User: The target is a bacterial multi-ubiquitin domain-containing protein: MDKDKVKEIVFFIDKEQFKSTKQHLSVREILQDYAKEDPNETTLVLRKGNDLHKYTNLDEVITLENGMKFIAYHNGPTPVS
The starting antibody Fv, numbered sequentially along each chain, is: VH: QVQLVQSGAEVKKPGSSVKVSCKASGGTSGLRNISWVRQAPGQGLEWMGWIFASLDETNYAQKFQGRVIITADESSNTAYMELNSLKSEDTAVYYCAKAFWDTELEGGEKKLKLYVIWGQGTMVTVSS VL: DIVLTQTPLSLPVSLGDQASISCRSSQSLVNSNGNTYFHWYLQKPGQSPKLLIYKVSNRASGVPDRFSGSGSGTDFTLKISRVEAEDLGVYFCSQRTQGPPNTFGAGTKLELK

Reply: Every structure and binding outcome here is a computed prediction, not a measurement.

User: Would the heavy W101G/light N102L variant bind less well than the starting design?

Reply: Yes, weaker binding is predicted. Heavy Trp101 lay against target Glu37 and Asp38, while light Asn102 only grazed the target. Losing the large ring may be costly, but the variant has no reliable pose, and neither mutation is isolated.

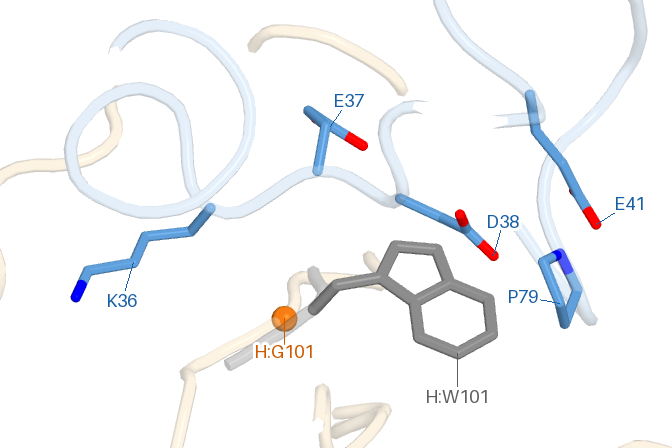
Heavy W101G (old side chain gray, new orange) near target Lys36, Glu37 and Asp38 (blue). Throughout, dashed lines are the polar contacts of just the one model drawn; only those that persist from model to model count as bonds in the text.

User: Is binding preserved, improved, or reduced following heavy L112Y?

Reply: Preserved, in the model. Leucine touched target Gln32 and Asp38; tyrosine keeps Gln32 and hydrogen-bonds to the Glu37 backbone. The pose shifts and light-chain hydrogen bonds are lost, perhaps offsetting that gain.

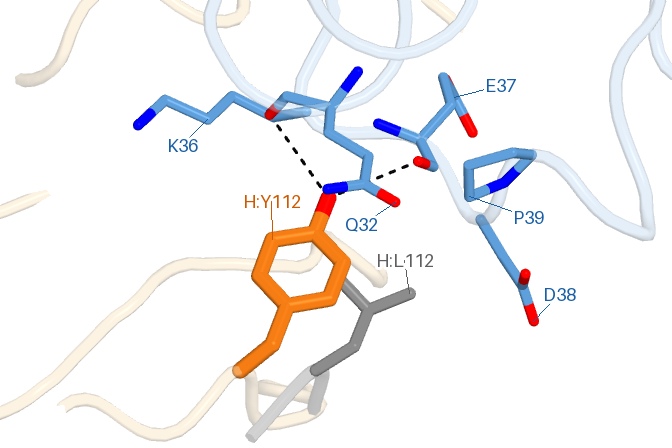
Heavy L112Y near target Gln32, Glu37 and Asp38.

User: Is the effect of heavy S29L on affinity positive, negative, or null?

Reply: Null, as predicted. Serine only brushed target Glu16, and leucine finds no lasting partner.

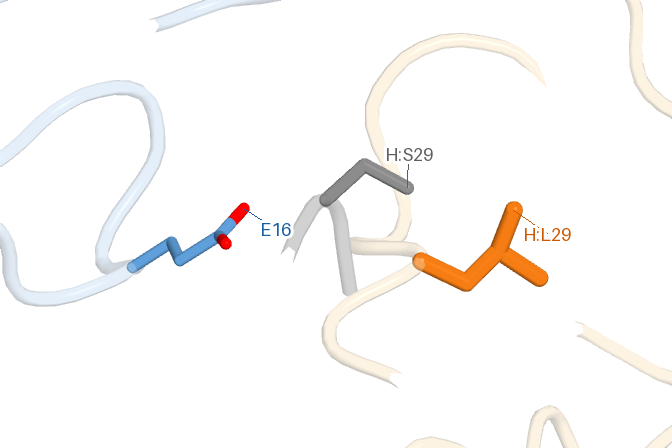
Heavy S29L near target Glu16.

User: Should I prioritize heavy L112N?

Reply: No particular reason; predicted binding is unchanged. Asparagine trades leucine's packing for glancing contact with target Glu37, Asp38 and Pro39, suggesting that leucine contributes little.

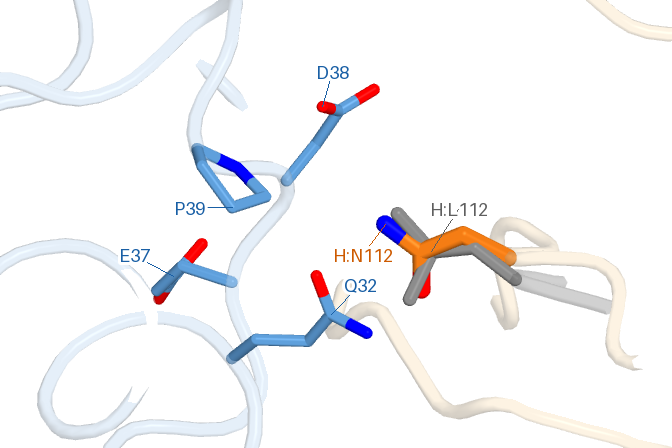
Heavy L112N near target Gln32, Glu37, Asp38 and Pro39.

User: Should I expect light K55R to boost binding?

Reply: No, expect no change. Arginine keeps lysine's salt bridge to target Glu41 and adds one to Asp38, but light Asn35 loses its hydrogen bond to Glu41, possibly cancelling the benefit.

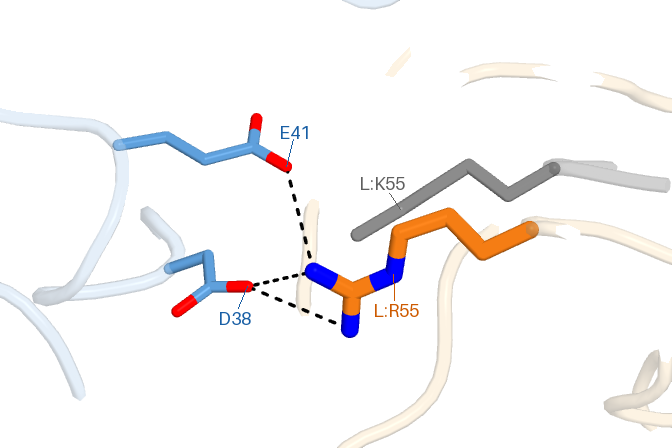
Light K55R near target Asp38 and Glu41.

User: Would heavy R32M bind less well than the incumbent, still the starting design?

Reply: No, about as well, by prediction. Arginine formed salt bridges with target Asp14, Glu16 and Glu37, whereas methionine holds no stable contact and the antibody sits differently. The contacts don't explain why this is tolerated.

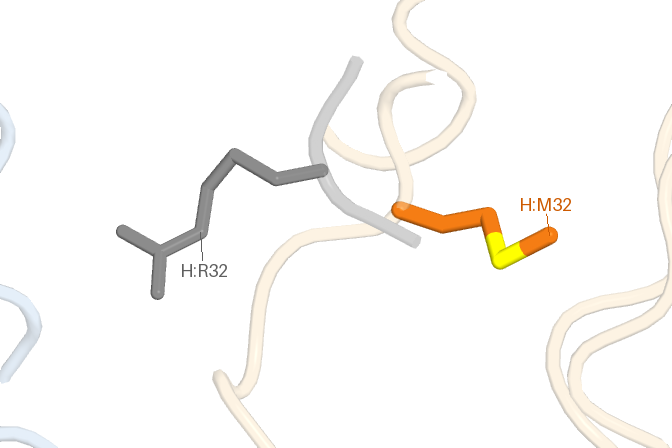
Heavy R32M, with the old binder laid onto the new pose and no target residue close enough to draw.

User: Is binding preserved, improved, or reduced following heavy G30S/L112W?

Reply: Predicted binding improves, making this the incumbent. Heavy Trp112 spreads across target Gln32 and the Lys36 to Pro39 loop, where leucine reached only Gln32 and Asp38. Heavy Ser30, like the glycine, hardly meets the target. The broad indole ring is the likelier contributor, though the mutations aren't separated.

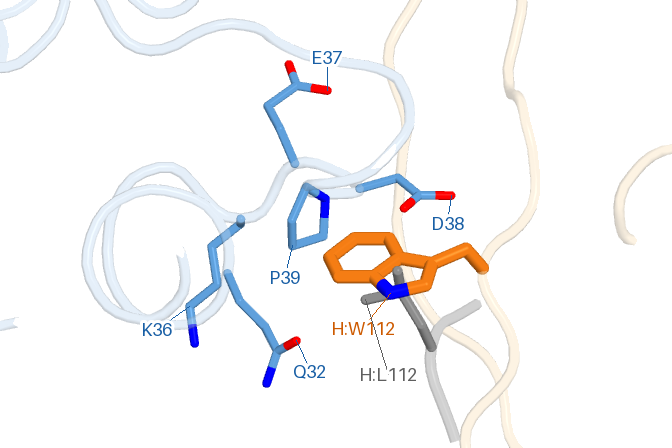
Heavy L112W near target Gln32 and Lys36 to Pro39.

User: Is the effect of heavy N33L positive, negative, or null?

Reply: Negative for computed affinity, so the incumbent stays. Asparagine only skimmed target His74, and the variant has no dependable pose, leaving the decline unexplained.

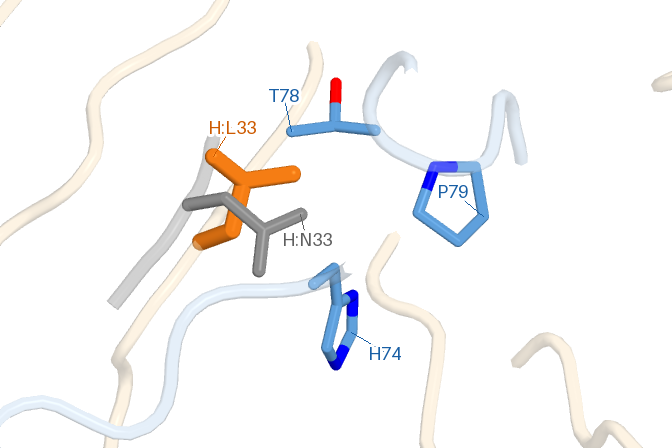
Heavy N33L near target His74, Thr78 and Pro79.

User: Should I prioritize heavy S35A/L55F with light R96K/N102G?

Reply: No, deprioritize it; predicted binding falls. Heavy Ala35 and light Gly102 lose hydrogen bonds to the target backbone at Val80 and Pro79, respectively. Light Lys96 bonds to target Val80 instead of Ser81, and heavy Phe55 touches the same residues as leucine. A looser hold on the target's C-terminal tail may be responsible.

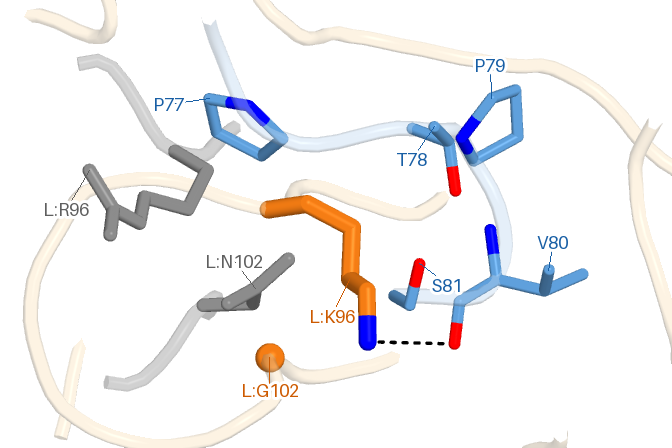
Light R96K/N102G near target Pro77 to Ser81.

User: Should I expect heavy A99P/W112L to boost binding?

Reply: No, expect a decline. Returning to leucine gives up packing against target Lys36, Glu37 and Pro39. Heavy Pro99 meets target Pro79 where alanine met Thr78, and the pose shifts. This fits a useful role for the tryptophan without isolating it.

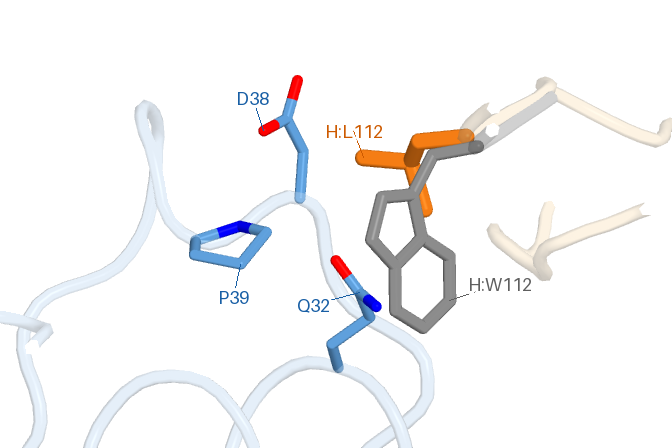
Heavy W112L near target Gln32, Asp38 and Pro39, with the old binder laid onto the new pose.

User: Would heavy N33L/F52Q/A99P/T103Y bind less well than the incumbent?

Reply: No, it is predicted to bind better, and all four mutations carry forward. Heavy Phe52 rested on target Ile71 and Tyr73; glutamine contacts Tyr73 and His74 and hydrogen-bonds to the His74 backbone. Heavy Leu33 now packs against that histidine too. Heavy Pro99 gives up alanine's contact with target Thr78, and heavy position 103 remains unengaged.

N33L hurt alone, so its effect seems to depend on the accompanying mutations or the shifted pose they produce.

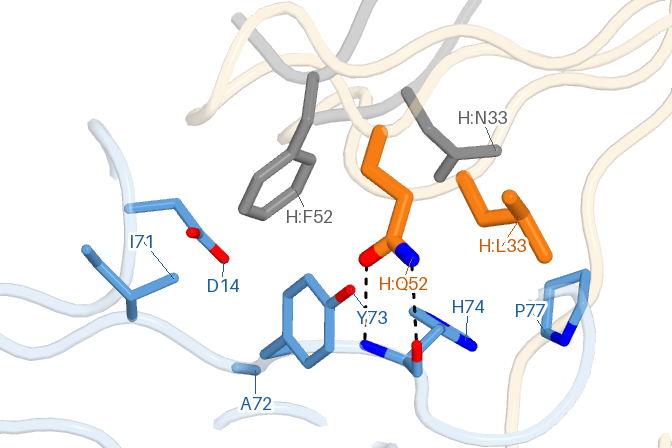
Heavy F52Q/N33L near target Ile71, Tyr73 and His74.

User: Is binding preserved, improved, or reduced following light R96T?

Reply: Improved in the model, giving a new incumbent. Arginine's salt bridge to target Glu41 goes, but threonine hydrogen-bonds to the Thr78 backbone and nestles against Thr78, Pro79 and Ser81. Heavy Ser35 and Trp47 also gain bonds to the target's Val80 backbone. A short polar side chain may let the tail settle between the antibody's chains.

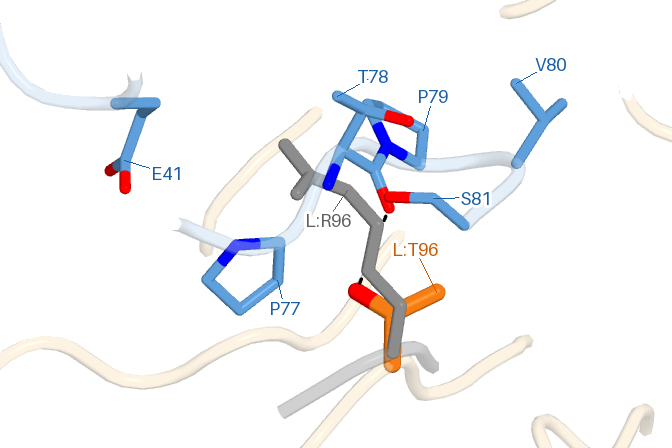
Light R96T near target Glu41 and Pro77 to Ser81.

User: Is the effect of heavy W101I/V116I with light T96R/Q98E positive, negative, or null?

Reply: Null for predicted affinity, so the incumbent stays. Heavy Ile101 retains much of tryptophan's loop packing, and heavy Ile116 still touches target Val80. Light Arg96 regains the bridge to target Glu41 while bonding to Thr78, which light Glu98 merely grazes. Keeping that backbone bond may be why arginine is tolerated here.

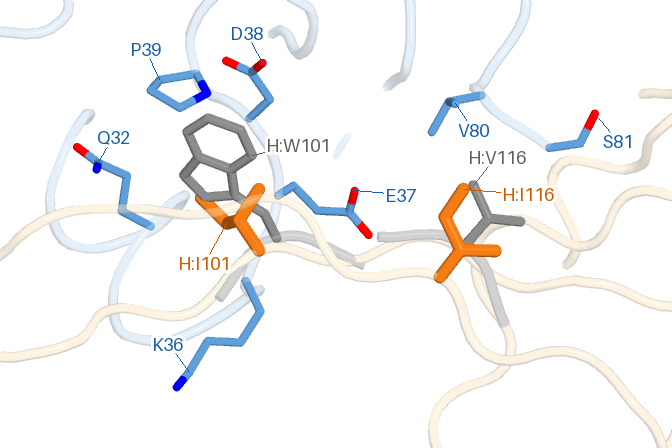
Heavy W101I/V116I near target Gln32, Lys36 to Pro39 and Val80.

User: Should I prioritize heavy P99T/light S94Y?

Reply: No particular reason; computed binding is unchanged. Heavy Thr99 loses the packing that proline now has against target Thr78. Light Tyr94 packs against target Val80, where serine only brushed Pro79, so the trade may be even.

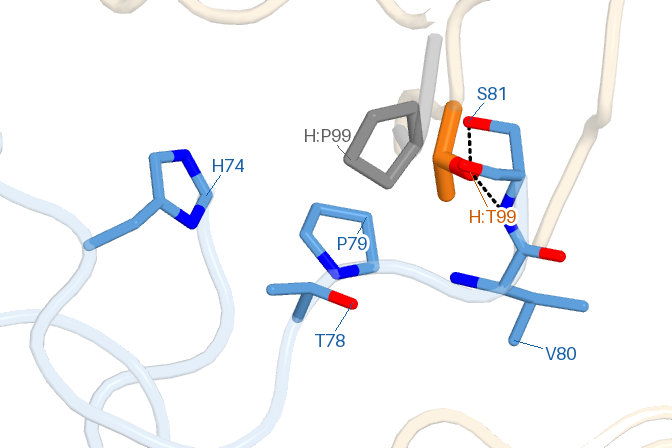
Heavy P99T near target Thr78, Pro79 and Val80.

User: Should I expect heavy T28E/F100I/W101F with light N35G to boost binding?

Reply: No, expect no change. Heavy Phe101 gives up tryptophan's hydrogen bonds and lies against target Asp38, Glu41 and His74. Heavy Glu28 loosens contact with target Glu16, heavy Ile100 leaves target Lys36, and light Gly35 loses a marginal contact. New contacts from heavy Ser30 and Arg32 may compensate.

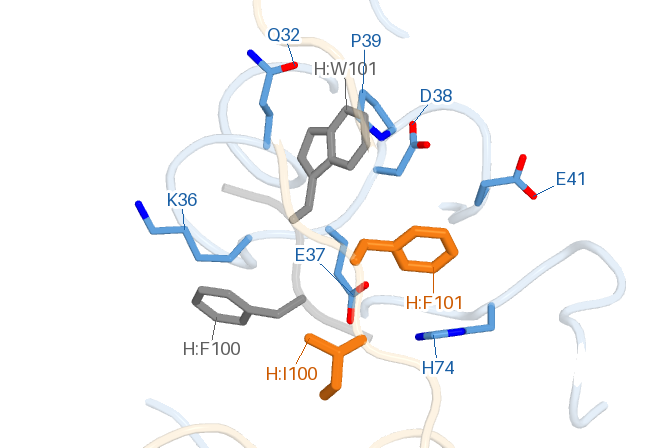
Heavy W101F/F100I near target Lys36, Asp38, Glu41 and His74.

User: Would heavy W101H bind less well than the incumbent?

Reply: No, better binding is predicted, and it takes over. Tryptophan covered target Lys36 to Pro39, bonding to Gln32 and the Lys36 backbone. Histidine instead packs against Glu37, Asp38 and Glu41, hydrogen-bonding to Glu37 and the Asp38 backbone. A compact polar ring plausibly suits this acidic loop, although contacts also rearrange elsewhere.

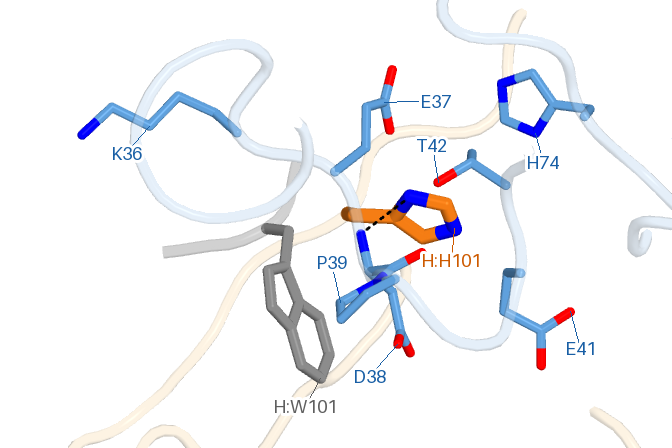
Heavy W101H near target Glu37, Asp38 and Glu41.

User: Which design is best overall?

Reply: The one carrying heavy G30S/N33L/F52Q/A99P/W101H/T103Y/L112W and light R96T, predicted to bind far better than the start: VH: QVQLVQSGAEVKKPGSSVKVSCKASGGTSSLRLISWVRQAPGQGLEWMGWIQASLDETNYAQKFQGRVIITADESSNTAYMELNSLKSEDTAVYYCAKPFHDYELEGGEKKWKLYVIWGQGTMVTVSS VL: DIVLTQTPLSLPVSLGDQASISCRSSQSLVNSNGNTYFHWYLQKPGQSPKLLIYKVSNRASGVPDRFSGSGSGTDFTLKISRVEAEDLGVYFCSQTTQGPPNTFGAGTKLELK

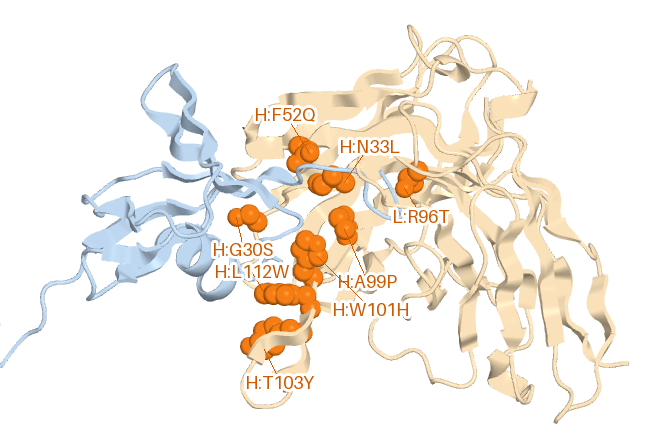
The final complex, with the target pale blue, the binder pale orange and changed side chains as orange spheres.

User: What does this target want from a binder?

Reply: At the target's Lys36 to Glu41 loop, the predictions favor a broad aromatic, tryptophan, at heavy 112 and a hydrogen-bonding histidine at heavy 101. Around target Ile71 to His74, they favor leucines at heavy 33 and 55 with a backbone-bonding glutamine at heavy 52, though only as a combination.

For the target's Thr78 to Ser81 tail, they favor small hydroxyl side chains that bond to its backbone, light Thr96 and heavy Ser35, supported by heavy Trp47 and Trp50. Heavy Arg32 and light Lys55 pair with acidic target residues, but more salt bridges do not reliably improve modelled binding.

The predictions argue against heavy Leu33 on its own. Less certainly, since these changes came with others, they also argue against glycine at heavy 101, shrinking heavy Trp112, and removing hydrogen bonds to the tail.